The starting design was a nanobody set against a largely helical patch of a DUF6966 domain-containing protein. Its CDR3 loop lay along the target's helices, while CDR1, CDR2 and part of the framework covered the adjoining surface. All structures and binding effects described here were computed, and none was measured. Residues are numbered sequentially along each chain, not by an antibody scheme.

Target sequence: MKQTDIYTEALICLRSILLADHPEFQNWIDWLERDIEDWNQRREVAHHLQAYGGMSSFNDLPSMRGNHNYIFGFLKSVCYAFGHLYGKREGISPEALMEECLHDVEQAAYHPHKALNRAIAQHLVQGDLQENLDRL

Starting nanobody: QVQLVQSGGGLVQAGGSLRLSCAASVRIEDILLMGWYRQAPGKQRELVADIDSDGGTYYADSGKGRFTISRDNAKNTVYLQMNRLKPEDTAVYYCHAIYADGLIQTAWGQGTQVTVSS

In CDR3, the binder's Ile104 rested against target Ala119, Ile120, His123, Asn132 and Leu136, with Leu103 alongside it. The binder's Leu33 and Asp50 both met target Tyr70 and His113. Each step edited the best design so far and was judged against it.

The first step, Asp54→Asn in CDR2, was predicted to be detrimental to binding. The aspartate had only grazed target Lys114 and Ala115, yet the variant could not be placed reliably. Removing a negative charge near target Lys114 and Arg118 may have been the cause.

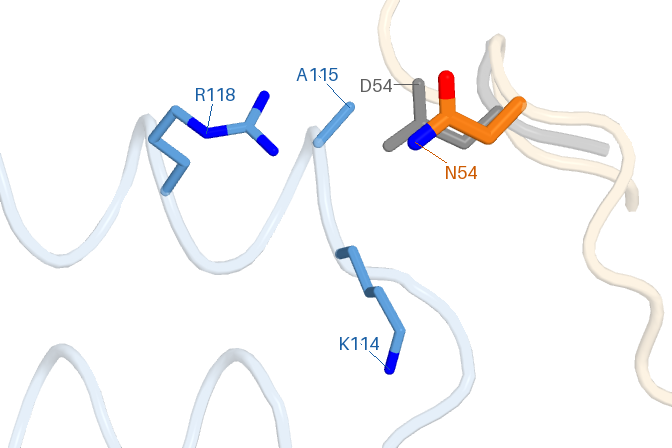
Asp54→Asn laid onto the earlier pose near target Lys114, Ala115 and Arg118, with the old side chain gray, the new one orange and target residues blue. The close-ups each come from a single predicted structure, whose polar contacts are dashed; the discussion ignores those that don't recur across predictions.

With Leu103→Asn and Ile104→Ser, binding was expected to decrease. Leu103 had leaned on target Asp128, Asn132 and Arg135, and Ile104 had covered the partly hydrophobic surface next to them. No dependable pose emerged, plausibly because two polar side chains could not replace that nonpolar contact.

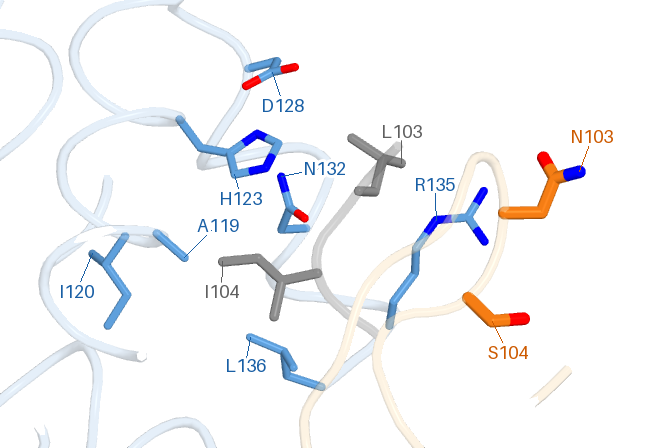
Leu103→Asn and Ile104→Ser laid onto the earlier pose near target Ala119, Ile120, His123, Asp128, Asn132, Arg135 and Leu136.

On combining Ile98→Ser with Ile104→Gln, predicted binding went down. The binder's Ile98 had lain against target Asn67, Tyr70 and Leu116, so CDR3 again lost two hydrophobic contact residues. The placement became uncertain, and neither edit could be blamed alone.

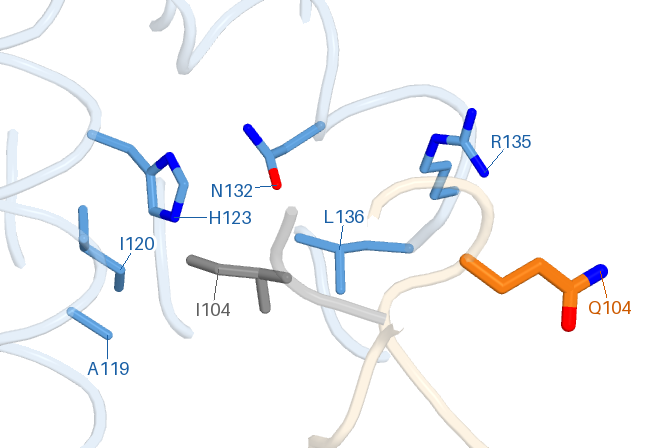
Ile104→Gln laid onto the earlier pose near target Ala119, Ile120, His123, Asn132 and Leu136.

The binder with Leu33→Met and Leu103→Tyr was predicted to bind less avidly than the best design so far. A more flexible chain replaced the CDR1 leucine beside target Tyr70 and His113, and a bulky ring replaced the CDR3 leucine. Either might have spoiled the fit, but no trustworthy pose was available to show which.

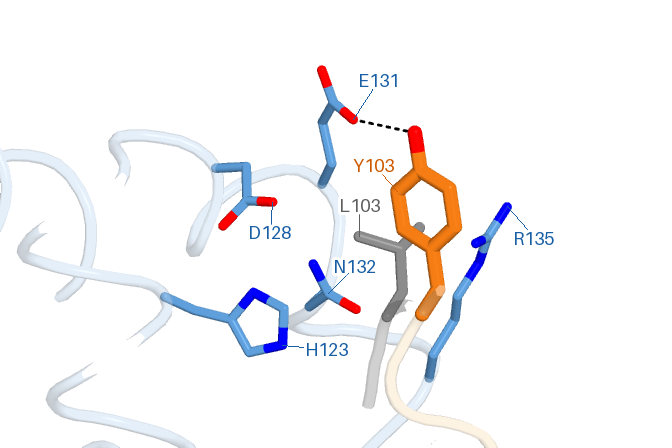
Leu103→Tyr with target His123, Asp128, Glu131, Asn132 and Arg135.

Together, Leu32→Thr and Asp54→Trp rendered the binder less potent in the prediction and left its position unresolved. Threonine offered less nonpolar surface to target Ala115, Leu116 and Ala119, which Leu32 had covered, while tryptophan added bulk and again removed the charge at position 54.

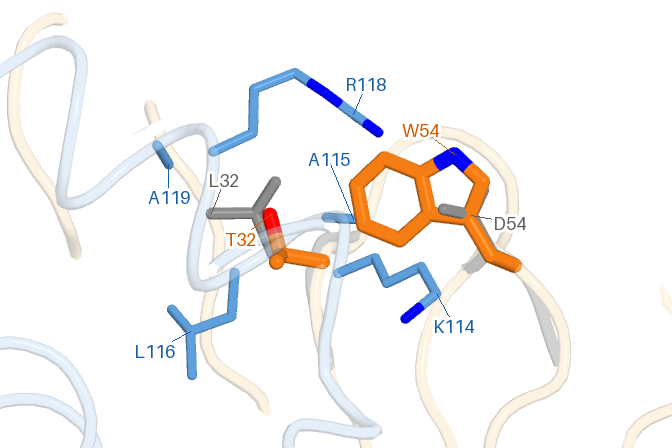
Leu32→Thr and Asp54→Trp laid onto the earlier pose near target Lys114, Ala115, Leu116, Arg118 and Ala119.

Once Ser53→Met and Leu103→Asp were introduced, the binder was expected to hold the target more loosely. The CDR2 serine had merely brushed target Ala115. The new aspartate could have been repelled by target Asp128, although the paired edits and the lack of a credible pose left this conjectural.

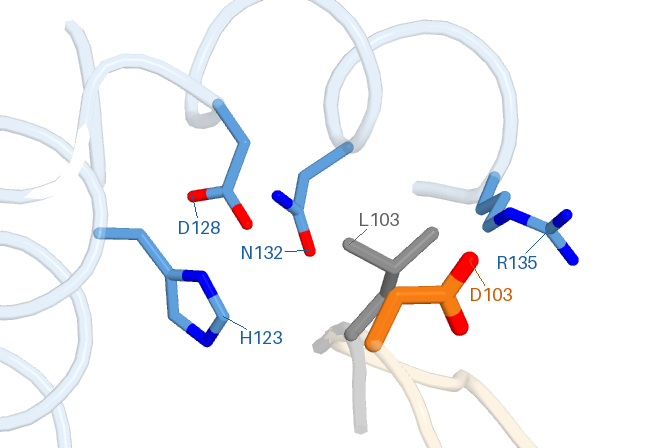
Leu103→Asp laid onto the earlier pose near target His123, Asp128, Asn132 and Arg135.

As far as predicted binding went, Asp54→Pro was detrimental, and the variant had no well-defined placement. Proline restricts the backbone, but the feature shared by all three replacements at this position was loss of the acid, which suggested that the charge mattered.

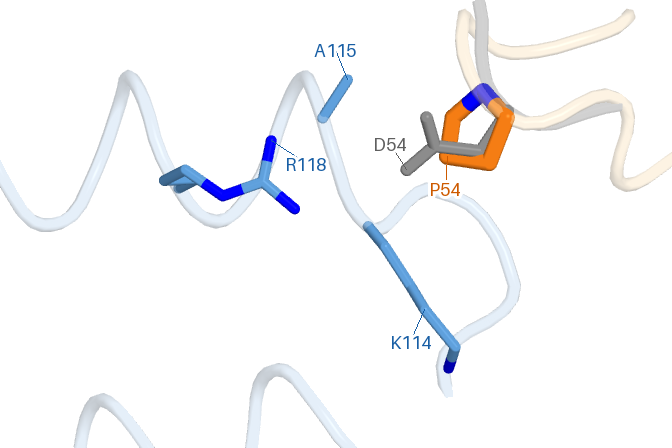
Asp54→Pro laid onto the earlier pose near target Lys114, Ala115 and Arg118.

With Asp50→Arg and Thr106→Gly, binding was expected to fall below that of the best design so far, still the starting nanobody. Asp50 had hydrogen-bonded to target Tyr70 and His113, and Thr106 to target Asn67. Replacing both polar partners probably explained why no secure pose was found.

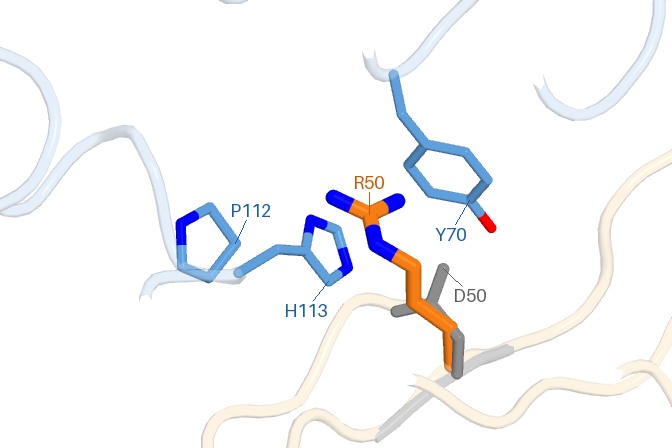
Asp50→Arg laid onto the earlier pose near target Tyr70, Pro112 and His113.

With His96→Gln and Ile104→Leu in CDR3, predicted binding went up sharply. Where the histidine had hardly reached target Asn67 and Tyr70, glutamine hydrogen-bonded to Asn67. Leu104 kept the contacts with target His123, Asn132 and Leu136, including a backbone hydrogen bond to Asn132, but gave up Ala119 and Ile120. The binder's Thr106 also gained a hydrogen bond to the backbone of target Arg135. The added polar bonds may have helped, though the credit could not be divided between the edits. Both were carried forward.

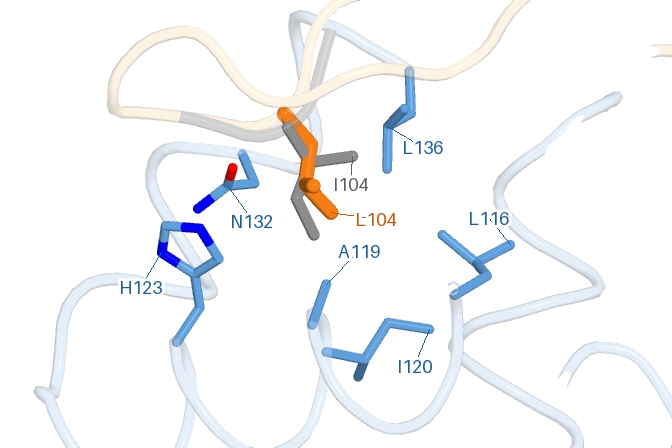
Ile104→Leu with target Leu116, Ala119, Ile120, His123, Asn132 and Leu136.

The binder with Asp52→Arg was predicted to bind far less avidly. This CDR2 aspartate had sat against target His113 and hydrogen-bonded to the backbone of Lys114. The variant moved to a different pose, in which the arginine touched target Asp104 and formed a salt bridge with target Glu100 but approached the like charge of target Arg89. The new ion pair apparently did not compensate for the original fit.

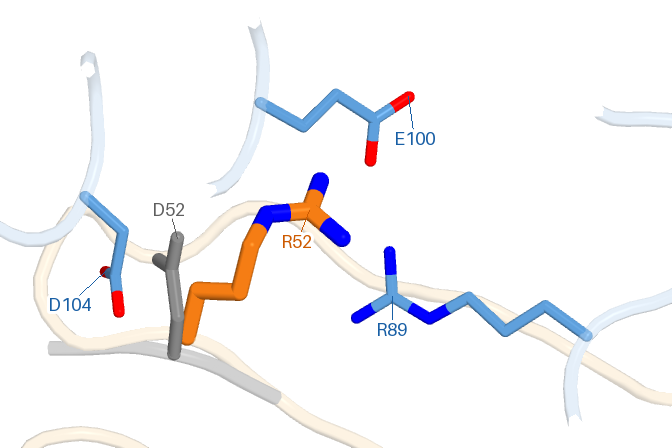
Asp52→Arg near target Arg89, Glu100 and Asp104, with the old binder laid onto the new pose.

Leu32→Ile rendered the binder more potent in the prediction and was retained. Isoleucine kept target Ala115 and Leu116 but lost Ala119. The binder's Asp52 and Asp54 settled against target Ala115 and Asp50 against Tyr70, while Ile98 lost target Tyr70 and Leu116. Branching closer to the backbone may have allowed CDR2 to seat more snugly.

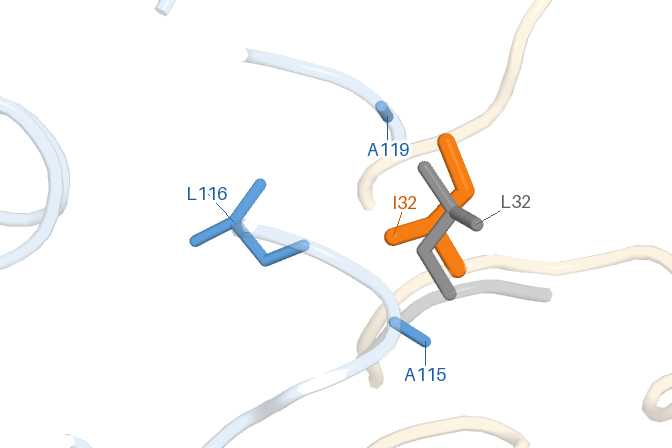
Leu32→Ile with target Ala115, Leu116 and Ala119.

Once Gly102→Ile was made in CDR3, the binder was modelled as binding more loosely. Neither residue did more than skim target His123, and the binder's Gln105 lost a hydrogen bond to target Arg135. The larger side chain gained no contact and may have hindered a loop shape that glycine permitted.

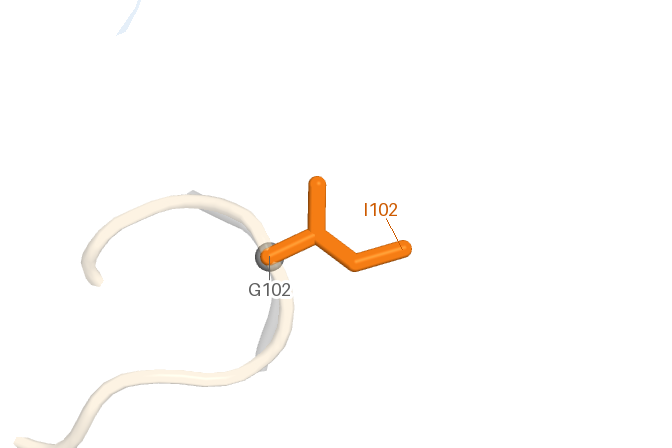
Close-up of Gly102→Ile, with no target residue near enough to be drawn.

For predicted binding, Gly56→Asp in CDR2 was about neutral, and it was not kept. Aspartate preserved the backbone hydrogen bond to target His113, lay against that residue and added a hydrogen bond to the backbone of target Lys114. The cost of taking a charged group out of water may have offset these gains.

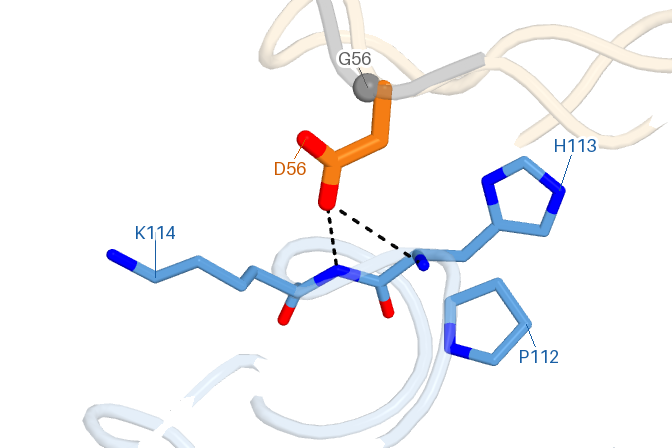
Gly56→Asp with target Pro112, His113 and Lys114.

With Ile32→Val, binding was expected to stay roughly level with the best design so far. The shorter side chain kept target Leu116 and released Ala115, while the binder's Leu103 and Leu104 reached target Glu131 and Ala119, respectively. Either branched hydrophobic residue seemed adequate, and isoleucine stayed.

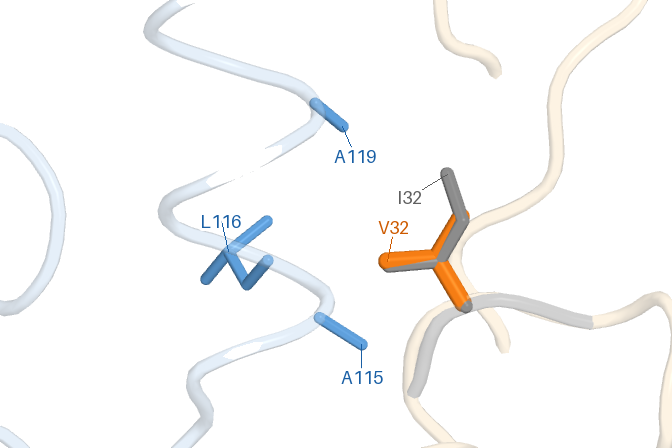
Ile32→Val with target Ala115, Leu116 and Ala119.

With Leu103→Val, predicted binding went up, and the edit was carried forward. Valine touched target Asp128 as well as Asn132 and Arg135, which leucine had been contacting. The binder's Ile32 and Leu104 now met target Ala119, and Ile98 regained Leu116, although some contacts were lost, including the backbone hydrogen bond from Leu104 to target Asn132. A compact nonpolar residue perhaps let the loop lie closer to the helices.

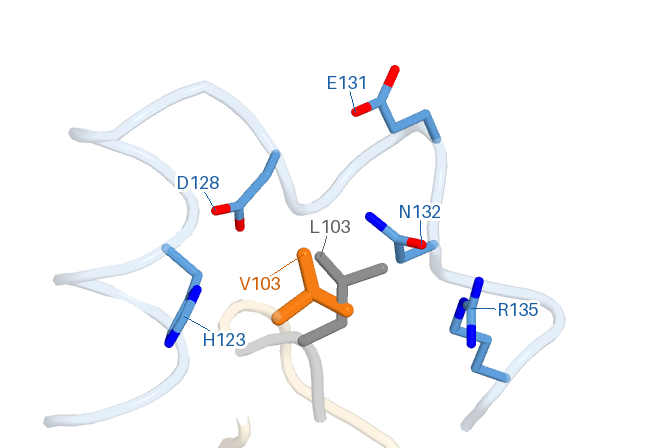
Leu103→Val with target His123, Asp128, Glu131, Asn132 and Arg135.

The binder with Gln96→Asn was expected to bind less avidly. The shorter amide still hydrogen-bonded to target Asn67, and the binder's Asp52 even gained a bond to target His113, so the contacts did not explain the decline.

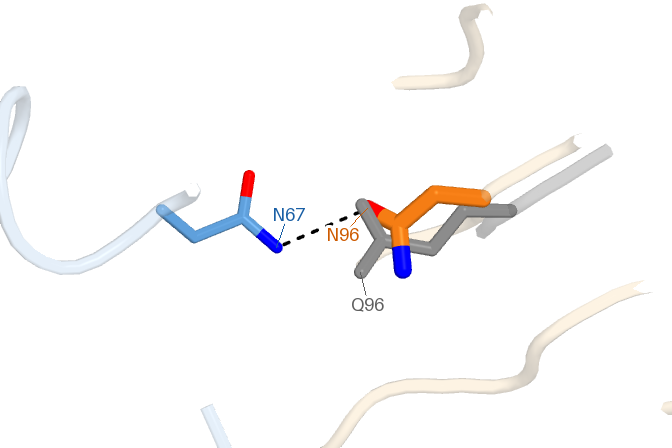
Gln96→Asn with target Asn67.

Asp52→Ser rendered the binder much less potent in the prediction, with no reliable placement. The aspartate had by then been nestled against target His113 and Ala115, hydrogen-bonding to the backbone of Lys114 and Ala115. Since both a small neutral residue and a long basic one had fared badly, the carboxylate itself appeared important. Such a group is well suited to accepting bonds from backbone amides at the start of a helix.

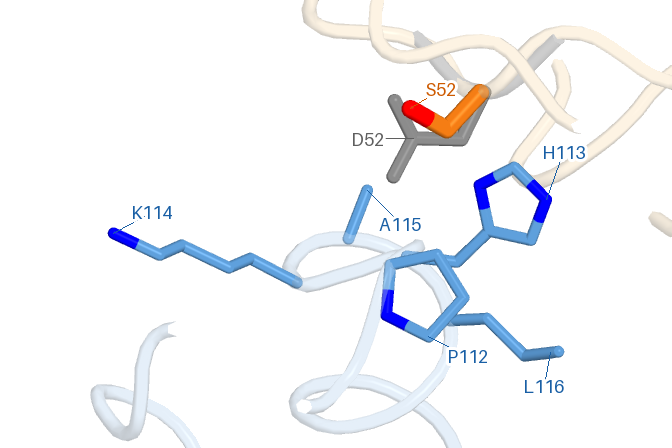
Asp52→Ser laid onto the earlier pose near target Pro112, His113, Lys114, Ala115 and Leu116.

Once Gly56→Phe was introduced, the binder was predicted to hold the target more loosely. The backbone hydrogen bond to target His113 disappeared, the ring made little contact in return, and the binder's Asp52 and Asp54 each lost an interaction with target Ala115. As aspartate had been tolerated here, aromatic bulk was the likelier problem than the loss of glycine.

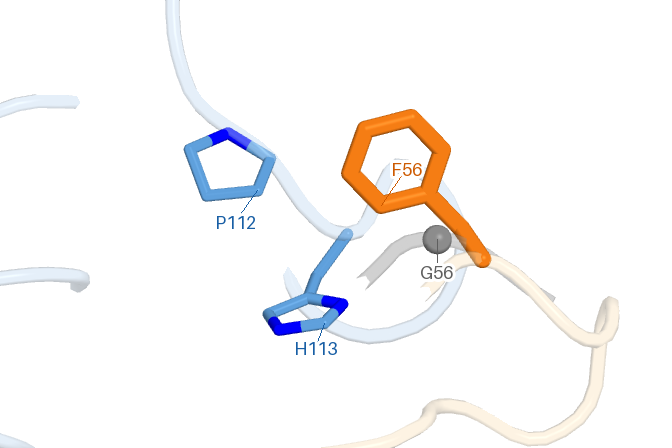
Gly56→Phe with target Pro112 and His113.

The best design overall carried Leu32→Ile, His96→Gln, Leu103→Val and Ile104→Leu. It was predicted to bind far better than the starting nanobody, and its interface was modelled with confidence.

Final nanobody: QVQLVQSGGGLVQAGGSLRLSCAASVRIEDIILMGWYRQAPGKQRELVADIDSDGGTYYADSGKGRFTISRDNAKNTVYLQMNRLKPEDTAVYYCQAIYADGVLQTAWGQGTQVTVSS

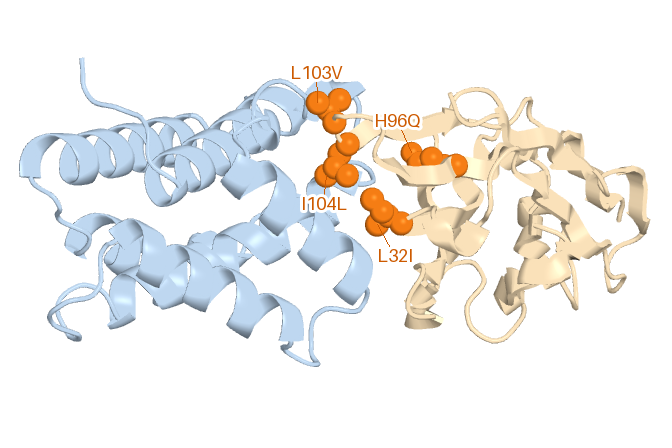
The whole final complex, with the target pale blue, the binder pale orange and the side chains that differ from the start shown as orange spheres.

The predictions favored a binder that met this target with acids in CDR2 and modest aliphatic side chains in CDR1 and CDR3. Asp52 bonded to the backbone of target Lys114 and Ala115, Asp54 formed a salt bridge with target Arg118, and Asp50 bonded to target Tyr70 and His113. Isoleucine or valine at position 32, together with Ile98, covered target Leu116. Val103 lay against target Asp128, Asn132 and Arg135, and Leu104 against target Ala119, His123 and Leu136. Glutamine at position 96 was preferred to asparagine as the partner for target Asn67.

The predictions argued against replacing Asp52 or Asp54, and against bulky residues in place of Gly56 or Gly102. They also disfavored replacing Asp50 or putting polar side chains at positions 32, 98, 103 and 104, although that evidence came only from paired edits.